A binder for this site has to satisfy two demands at once. The surface it covers is built mainly from β-strands, where acidic side chains sit among small greasy ones, so charge and hydrophobic fit both come into play within a few ångströms of each other. At one edge the strands give way to arginine and histidine, and at another to a loop containing serine and proline. A side chain that suits one patch may be quite wrong for its neighbour.

The target is a DUF3168 domain-containing protein from Actinomycetes, and the sequence may be one domain of it: MNTAREPFAHDAVLVLDPDGDENAPGGAITVALCGSWTHEPPCPLAPHHTRVHRHGSEVVLRLLFAADPADEPRVRRLVDDVLARGWGDTPEGSRTTWQLIESGPSPVDFAEQDHAQRLTRS

The binder is a nanobody of 125 residues, and the starting design is: QVQLQESGGGLVQPGGSLRLSCAASGLTSSVKYVGWFRQAPGKEREFVAMIRVKLGSTDYADSVKGRFTISRDNGKNTVYLQMDSLKPEDTAVYYCAAGVNIRLHYSDKEAYDSWGQGTQVTVSS

Modelled complex:
């Protein structure tokens, strides 16, 4: 646990291949931040949670993460880099591809405050 | 800061058409999406349509699908709402709104950071 952690939010708009797994971008983020999908202890750099909303080929992704404020820029760069890469593999080896349209920071929503605080204690 | 100005409202007969404009000024490069909302007397402000600036993708409330079209002018900071086959139920003050953060729930008014003053649309026989 890192008592200095604060909650942050980061959003993205992606165009996903029609057969792609809408959860693949979130999986790619987890690998980039934590190194794997395994059930190891919470991600030491940034405990996080992703949510997606798919509307046709468009996917809106919202990342909540907890990090030491000094690490915030690093977390955001890792996220943007993996999303810009435009692909992610499942543990089974299937590849999903996408086009990153835009991404960036956003405020944590009021409705998310309890979840966001739980992430800071992970 | 982004400023928004609606225009194009008026009185029209049922089955008629109107085209609303939403002109944006100020920090327009920060705008991620533009939405139209409407508020009939005695009702809450409700979502009508949205367009994402970069992708150009759109969404519509079920009540206006197939009748209304949101679009934008690539060379100007203007978004349009073409309203065809107007019904008395479409009578309302129409507001445009701009969001500067990407949001999951763009049909919620809380997802928008700047609002116009509104333009009246009246559909009456």
């Amino acid at each position: 646990m890192n008592t200095a952690r604060e909650p942050f939010a980061h959003d993205a708009v992606l165009v996903l291949d029609p057969d792609g797994d809408e959860n693949a971008p979130g999986g790619a983020i987890t690998v980039a931040l934590c190194g794997s999908w395994t059930h190891e202890p919470p991600c030491p750099l940034a405990p996080h949670h992703t949510r997606v909303h798919r509307h046709g080929s468009e996917v809106v992704l919202r990342l909540l993460f907890a990090a030491d404020p000094a690490d915030e820029p690093r977390v955001r760069r890792l996220v943007d880099d993996v999303l810009a890469r435009g692909w992610g593999d499942t543990p089974e080896g299937s590849r999903t591809t996408w086009q990153l349209i835009e991404s960036g920071p956003s405020p944590v929503d009021f409705a998310e405050q309890d979840h966001a605080q739980r992430l800071t204690r992970s | 800061q982004v400023q928004l100005q609606e225009s194009g409202g008026g009185l029209v007969q049922p089955g008629g058409s109107l085209r609303l404009s939403c002109a944006a000024s100020g920090l327009t490069s920060s705008v991620k999406y533009v939405g139209w909302f409407r508020q009939a007397p005695g009702k809450e402000r409700e979502f009508v349509a949205m367009i994402r600036v970069k992708l150009g993708s759109t969404d519509y409330a079920d009540s206006v699908k197939g009748r209304f079209t949101i679009s934008r002018d690539n060379g100007k900071n203007t978004v349009y709402l073409q309203m065809d086959s107007l019904k008395p139920e479409d009578t309302a003050v129409y507001y445009c709104a701009a969001g500067v953060n990407i949001r999951l729930h763009y049909s919620d008014k809380e997802a928008y950071d700047s609002w116009g003053q509104g333009t009246q649309v009246t559909v009456s026989s």

Residues are numbered sequentially along each chain. The structures are models and the effects on binding are computed from them; no experiment has tested either.

In the starting model, the binder's Lys32 in CDR1 forms a salt bridge with target Glu102. From CDR2, Arg52 pairs with target Glu58, Ser57 hydrogen-bonds to that same glutamate, Lys54 lies against Glu102, and Leu55 rests on Val15, Glu58 and Ile101. CDR3 supplies Asn101 against the Ser106–Pro107 loop, Ile102 over Asp11, Ala12, Val13, Glu102 and Ser103, Arg103 paired with Asp109, and Leu104 beside Arg51, Val60 and Arg62.

The first round makes the substitution R103M in CDR3. Binding of the target by this binder after R103M is predicted to deteriorate, so the starting design remains the parent. Arg103 forms a salt bridge with target Asp109, whereas Met103 comes with no dependable placement of the binder on the target. A likely reason is that methionine, being uncharged, cannot replace the ionic pair.

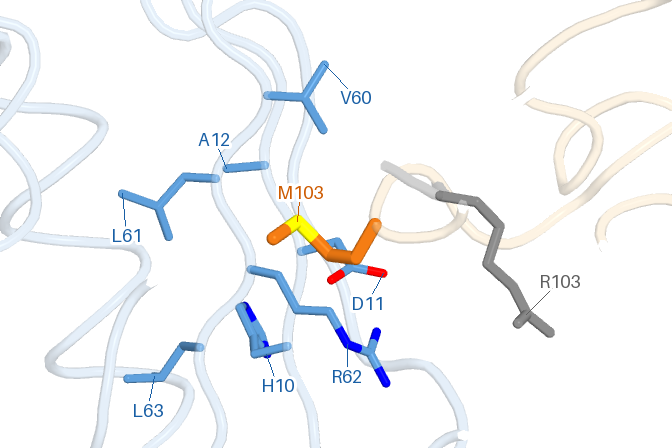
R103M, with the old side chain in gray, the new one in orange and the target's residues, including Asp11, Leu61 and Arg62, in blue; the variant is laid onto the earlier design's pose. The close-ups each come from a single predicted structure, whose polar contacts are dashed; some don't hold up in repeat predictions, and the text doesn't count them.

The next round moves to CDR2 with R52I. The R52I variant is predicted to bind less strongly, and the parent is kept. Arg52 makes a salt bridge with target Glu58, and the model with Ile52 does not settle into a pose that can be trusted. Isoleucine has no charge to offer a glutamate, which plausibly accounts for the loss.

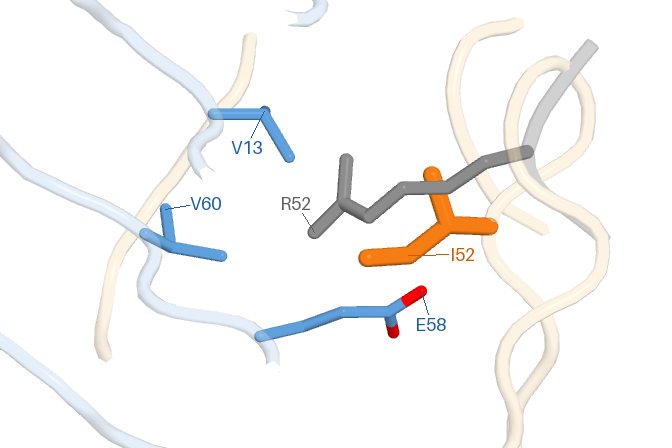
R52I in CDR2, drawn with target residues Val13, Glu58 and Val60.

Two positions along the same loop, the substitution is K54Y. In the predictions, variant K54Y behaves as a compromised binder, and the parent stands. Lys54 lies against target Glu102; with Tyr54 the modelled complex is again too uncertain to read contacts from. The probable cost is the positive charge next to an acidic residue, which tyrosine's aromatic ring does not restore.

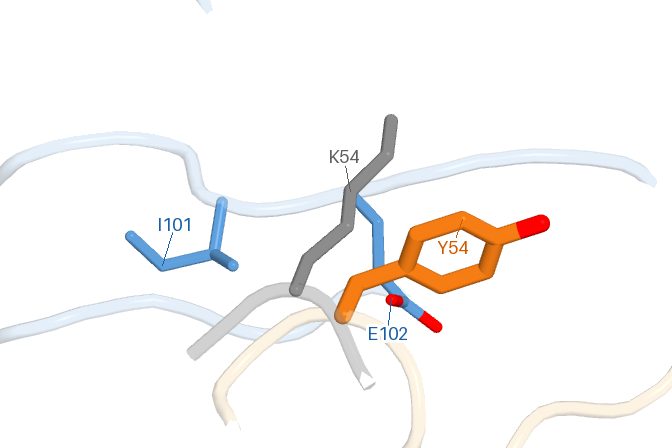
K54Y in CDR2, drawn with target residues Ile101 and Glu102.

Attention now turns to the end of CDR3 that faces the target's basic edge, with L104E. The likely effect of L104E, by prediction, is that binding gets much stronger, and this variant becomes the parent. Leu104 sits against target Arg51, Val60 and Arg62, a greasy side chain beside two positive charges. Glu104 instead forms a salt bridge with Arg51 and also touches His53 and Val60. The gain probably comes from placing a negative charge in basic surroundings.

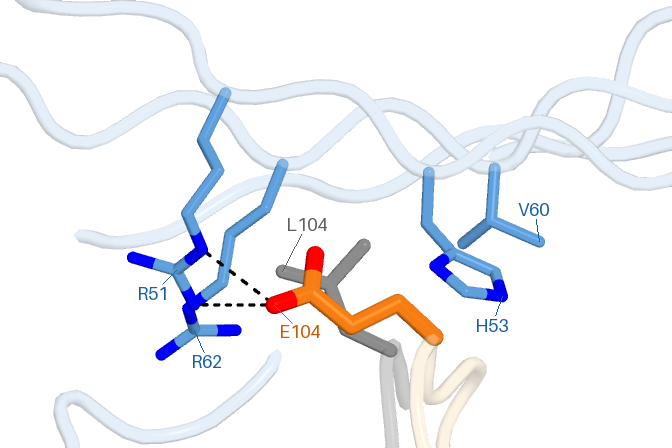
L104E in CDR3, drawn with target residues Arg51, His53, Val60 and Arg62.

On this new parent, the following round tests K32N in CDR1. Binding of the target by this binder after K32N is predicted to deteriorate badly, and the substitution is dropped. Lys32 makes a salt bridge with target Glu102, while the Asn32 model gives no reliable pose. Asparagine is polar but neutral, so the lost charge is the likeliest explanation.

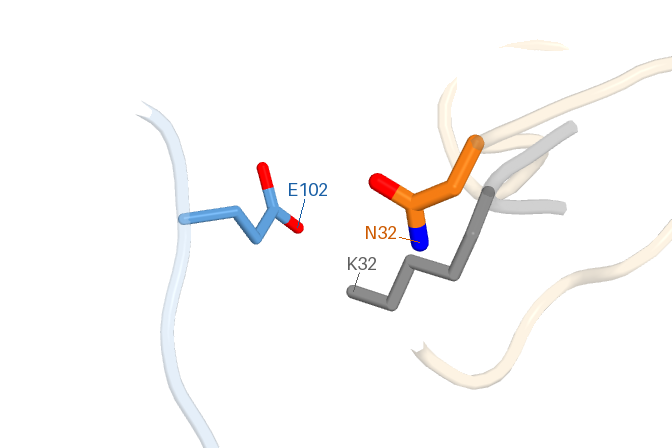
K32N in CDR1, drawn with target residue Glu102.

The next substitution, E104I, returns to the position changed two rounds earlier. The E104I variant is predicted to bind far less strongly, so Glu104 stays in the parent. The salt bridge to target Arg51 disappears, yet Ile104 still touches Arg51, His53 and Val60, and reaches Arg62 as well. Touching more residues evidently does not compensate here; the inference is that this basic patch favors a polar partner over a greasy one.

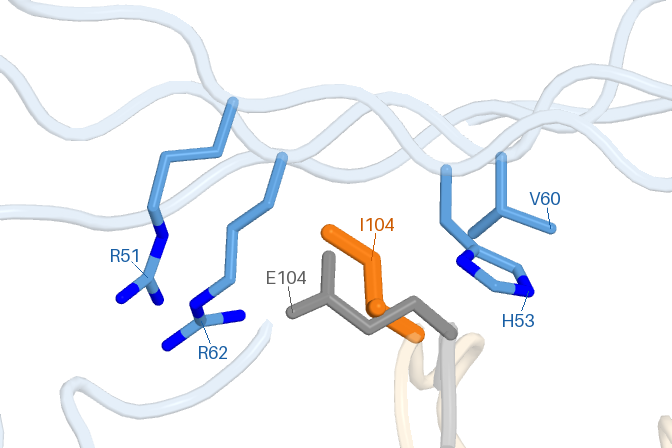
E104I in CDR3, drawn with target residues Arg51, His53, Val60 and Arg62.

At the other end of the CDR3 contact surface, the round makes N101F. In the predictions, variant N101F behaves as an improved binder, and it is carried forward as the parent. Asn101 rests on target Ser106 alone in the previous parent; Phe101 covers both Ser106 and Pro107. The model also shifts elsewhere: Lys32 no longer forms its salt bridge with Glu102, Ile102 leaves Val13, and Arg103 moves away from the like-charged Arg62. The improvement may owe most to an aromatic ring lying against proline, though these other shifts blur the attribution.

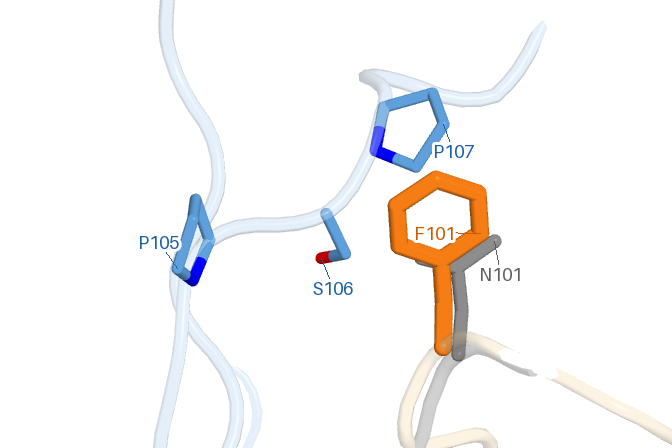
N101F in CDR3, drawn with target residues Pro105, Ser106 and Pro107.

In CDR2, the next round tries L55I. The likely effect of L55I, by prediction, is that binding gets weaker, and the parent is unchanged. Leu55 touches target Val15, Glu58 and Ile101, but Ile55 keeps only Ile101, and the neighboring Lys54 loses its contact with Glu102. The two side chains are equally greasy and equal in size, so the difference presumably lies in shape: isoleucine branches closer to the backbone.

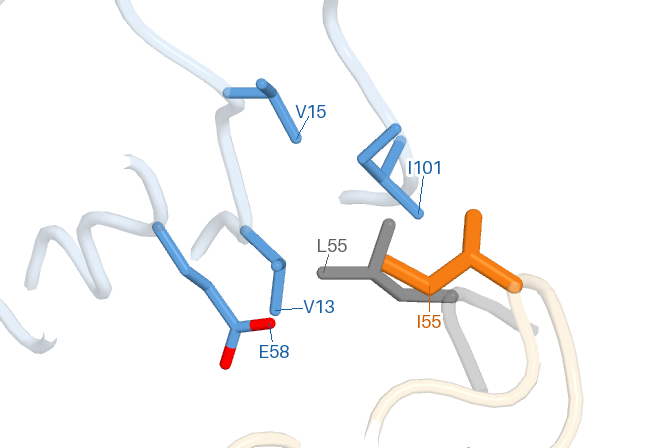
L55I in CDR2, drawn with target residues Val13, Val15, Glu58 and Ile101.

The following round goes back to the new phenylalanine with F101G. Binding of the target by this binder after F101G is predicted to deteriorate sharply, and Phe101 is retained. Phe101 covers target Ser106 and Pro107; with Gly101, no convincing pose emerges. Glycine has no side chain to put against the loop, which fits the size of the loss.

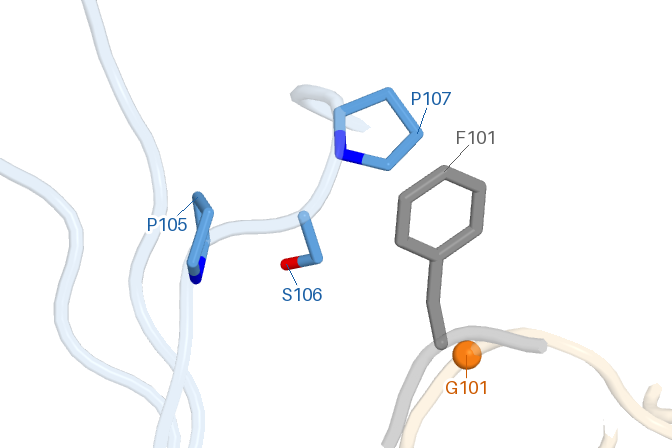
F101G in CDR3, drawn with target residues Pro105, Ser106 and Pro107.

Position 55 is now tested with a larger side chain, L55F. The L55F variant is predicted to bind less strongly, so the parent keeps Leu55. Phe55 still touches target Val15 and Ile101 but gives up Glu58, and Lys54 again loses Glu102. Arg103 regains its salt bridge with Asp109, though it also comes near the like-charged Arg62. The added bulk of phenylalanine may simply be too much for a place that leucine fills well.

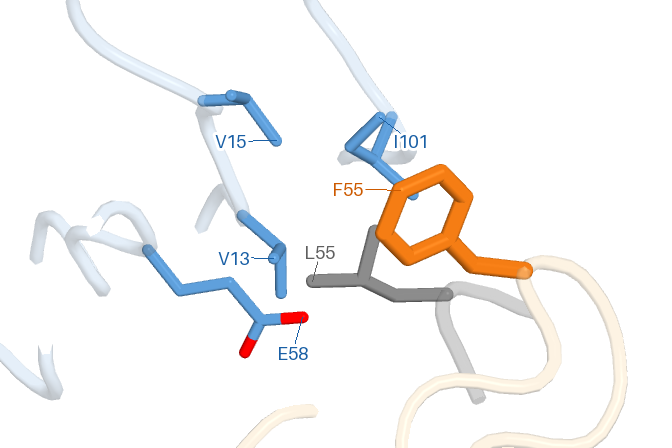
L55F in CDR2, drawn with target residues Val13, Val15, Glu58 and Ile101.

Position 52 also gets a second test, this time with R52N. In the predictions, variant R52N behaves as a badly compromised binder, and the parent stands. Arg52 pairs with target Glu58 and touches Val13, whereas the Asn52 complex has no well-defined pose. Since neutral isoleucine also fares poorly at this position, a polar group alone seems insufficient, and the positive charge looks like the feature that matters.

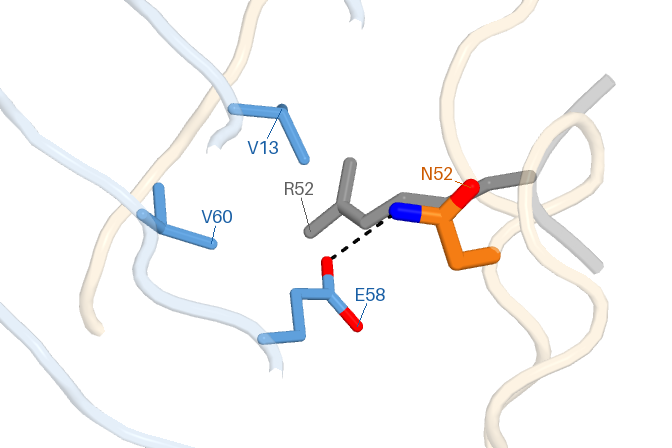
R52N in CDR2, drawn with target residues Val13, Glu58 and Val60.

K32N then gets a second trial, now alongside Phe101. The likely effect of K32N, by prediction, is that binding gets much weaker, as it does in the earlier parent, and Lys32 remains. The contacts explain this poorly. Both Lys32 and Asn32 make only slight contact with target Glu102 in these models, and the variant even gains a salt bridge from Lys54 to Glu102. Losing a positive charge near an acidic residue is still a reasonable suspicion, but no more than that.

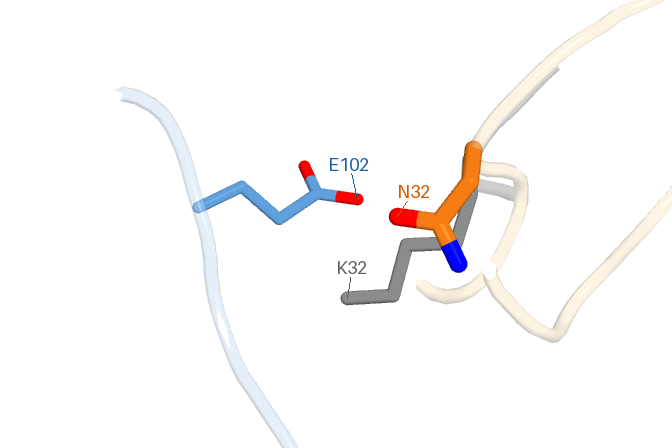
K32N in CDR1, tested in the parent that carries Phe101, drawn with target residue Glu102.

At the center of CDR3, the next substitution is I102L. Binding of the target by this binder after I102L is predicted to deteriorate severely, and Ile102 is kept. Leu102 still touches target Asp11, Glu102 and Ser103 but loses Ala12. Several contacts appear elsewhere, including a salt bridge from Lys32 to Glu102 and a hydrogen bond from the backbone of Arg103 to Asp11, while Glu104 exchanges His53 for Arg51. One lost alanine contact hardly accounts for so large a drop; a mismatch in side-chain shape is possible.

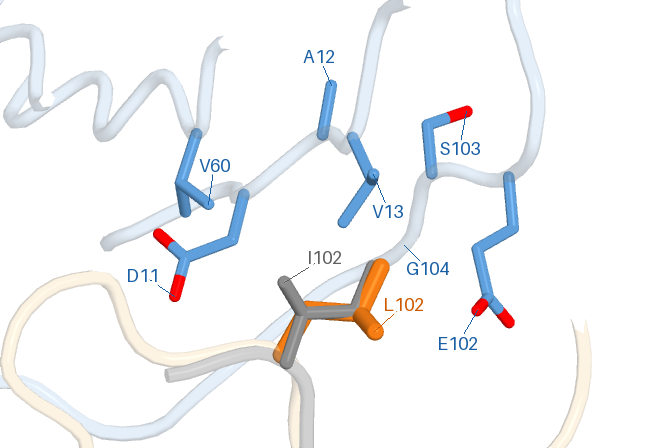
I102L in CDR3, drawn with target residues including Asp11, Ala12, Glu102 and Ser103.

Position 101 is tested once more, with F101R. The F101R variant is predicted to bind far less strongly, and the parent is unchanged. Phe101 covers target Ser106 and Pro107, but Arg101 touches only Pro107, and Ile102 loses Ser103. Lys32 recovers its salt bridge with Glu102 without rescuing the design. A long, charged chain is probably a poor substitute for an aromatic ring against this loop.

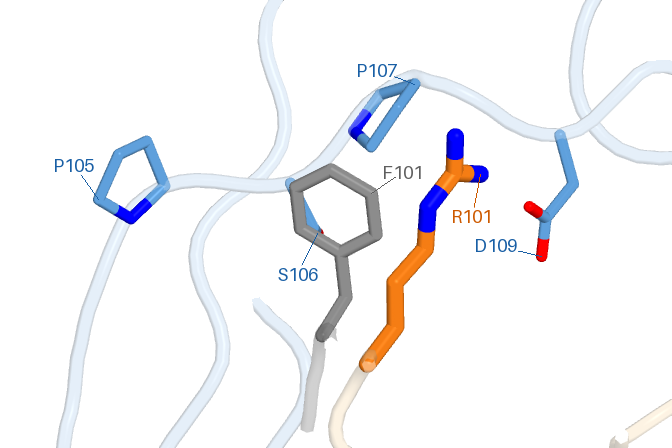
F101R in CDR3, drawn with target residues Pro105, Ser106, Pro107 and Asp109.

The next round replaces the acid near the basic edge, with E104N. In the predictions, variant E104N behaves as an improved binder and becomes the parent. Glu104 has a salt bridge with target Arg51 and touches His53 and Val60. Asn104 gives up the salt bridge, keeps His53 and Val60, and adds a hydrogen bond to His55. A plausible reading is that a shorter, neutral polar side chain suits this patch better than a full charge does.

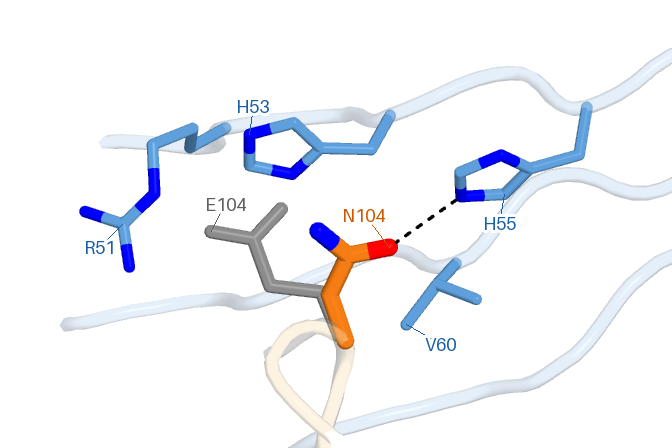
E104N in CDR3, drawn with target residues Arg51, His53, His55 and Val60.

Isoleucine then returns to the same position as N104I. The likely effect of N104I, by prediction, is that binding gets much weaker, so Asn104 stays. Ile104 touches target Arg51, His53, Val60 and Arg62, but the hydrogen bond to His55 is gone. Contacts also appear elsewhere, with Arg52 against Glu58 and Ile102 against Val13. As with E104I, broader greasy contact does not seem to make up for the missing polar group.

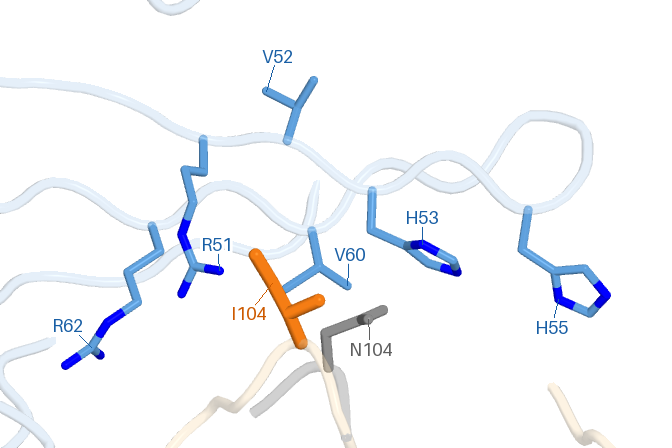
N104I in CDR3, drawn with target residues including Arg51, His53, His55 and Arg62.

Next door, the round tests H105E. Binding of the target by this binder after H105E is predicted to remain comparable, and the parent is kept. His105 has no steady contact with the target, and Glu105 only grazes Arg51, although Arg103 regains its salt bridge with Asp109. A side chain that contributes so little before and after the change would be expected to matter little.

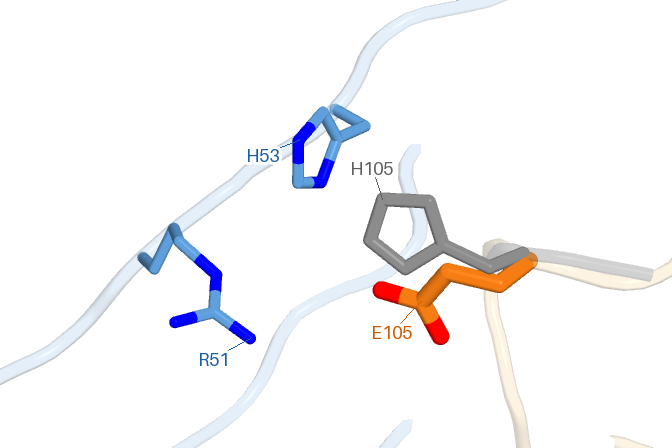
H105E in CDR3, drawn with target residues Arg51 and His53.

The best design overall is therefore the parent from E104N. It differs from the starting nanobody at two positions, with Phe101 for asparagine and Asn104 for leucine, and is predicted to bind far more strongly: QVQLQESGGGLVQPGGSLRLSCAASGLTSSVKYVGWFRQAPGKEREFVAMIRVKLGSTDYADSVKGRFTISRDNGKNTVYLQMDSLKPEDTAVYYCAAGVFIRNHYSDKEAYDSWGQGTQVTVSS

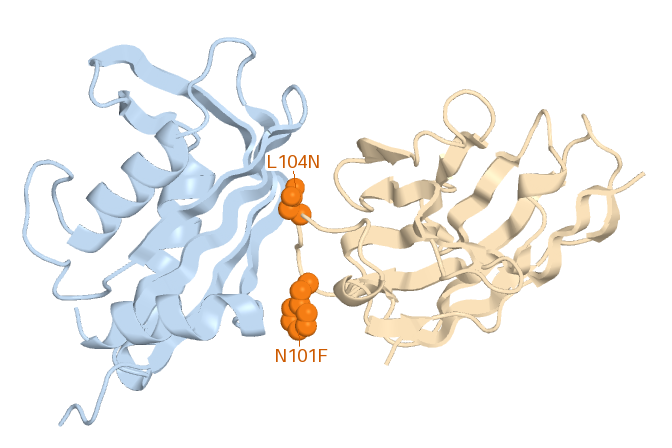
The whole final complex, with the target in pale blue, the binder in pale orange, and the side chains that differ from the start shown as orange spheres.

Taken together, the predictions favor a binder that matches each patch separately. Toward target Glu58 and Glu102, they favor positive charge: Arg52 loses ground as isoleucine or asparagine, Lys32 does so twice as asparagine, and Lys54 does so as tyrosine, its only test. Between these acids, Leu55 fits Val15 and Ile101 better than isoleucine or phenylalanine does, and Ile102 is preferred to leucine over Asp11 and Ala12, so even conservative changes to the greasy core deserve caution. Against Ser106 and Pro107, position 101 favors an aromatic ring over asparagine, glycine or arginine. Near Arg51, His53 and His55, position 104 wants a polar side chain, with asparagine ahead of glutamate and both well ahead of leucine or isoleucine. Arg103 is less certain: methionine is unfavorable in the starting design, but the final model shows no salt bridge there. Ser57, which hydrogen-bonds to Glu58, is never varied, and position 105 appears tolerant. What to avoid is neutralizing the lysines and arginine that face the acids, or putting greasy side chains beside the basic edge, even when they seem to touch more of the target.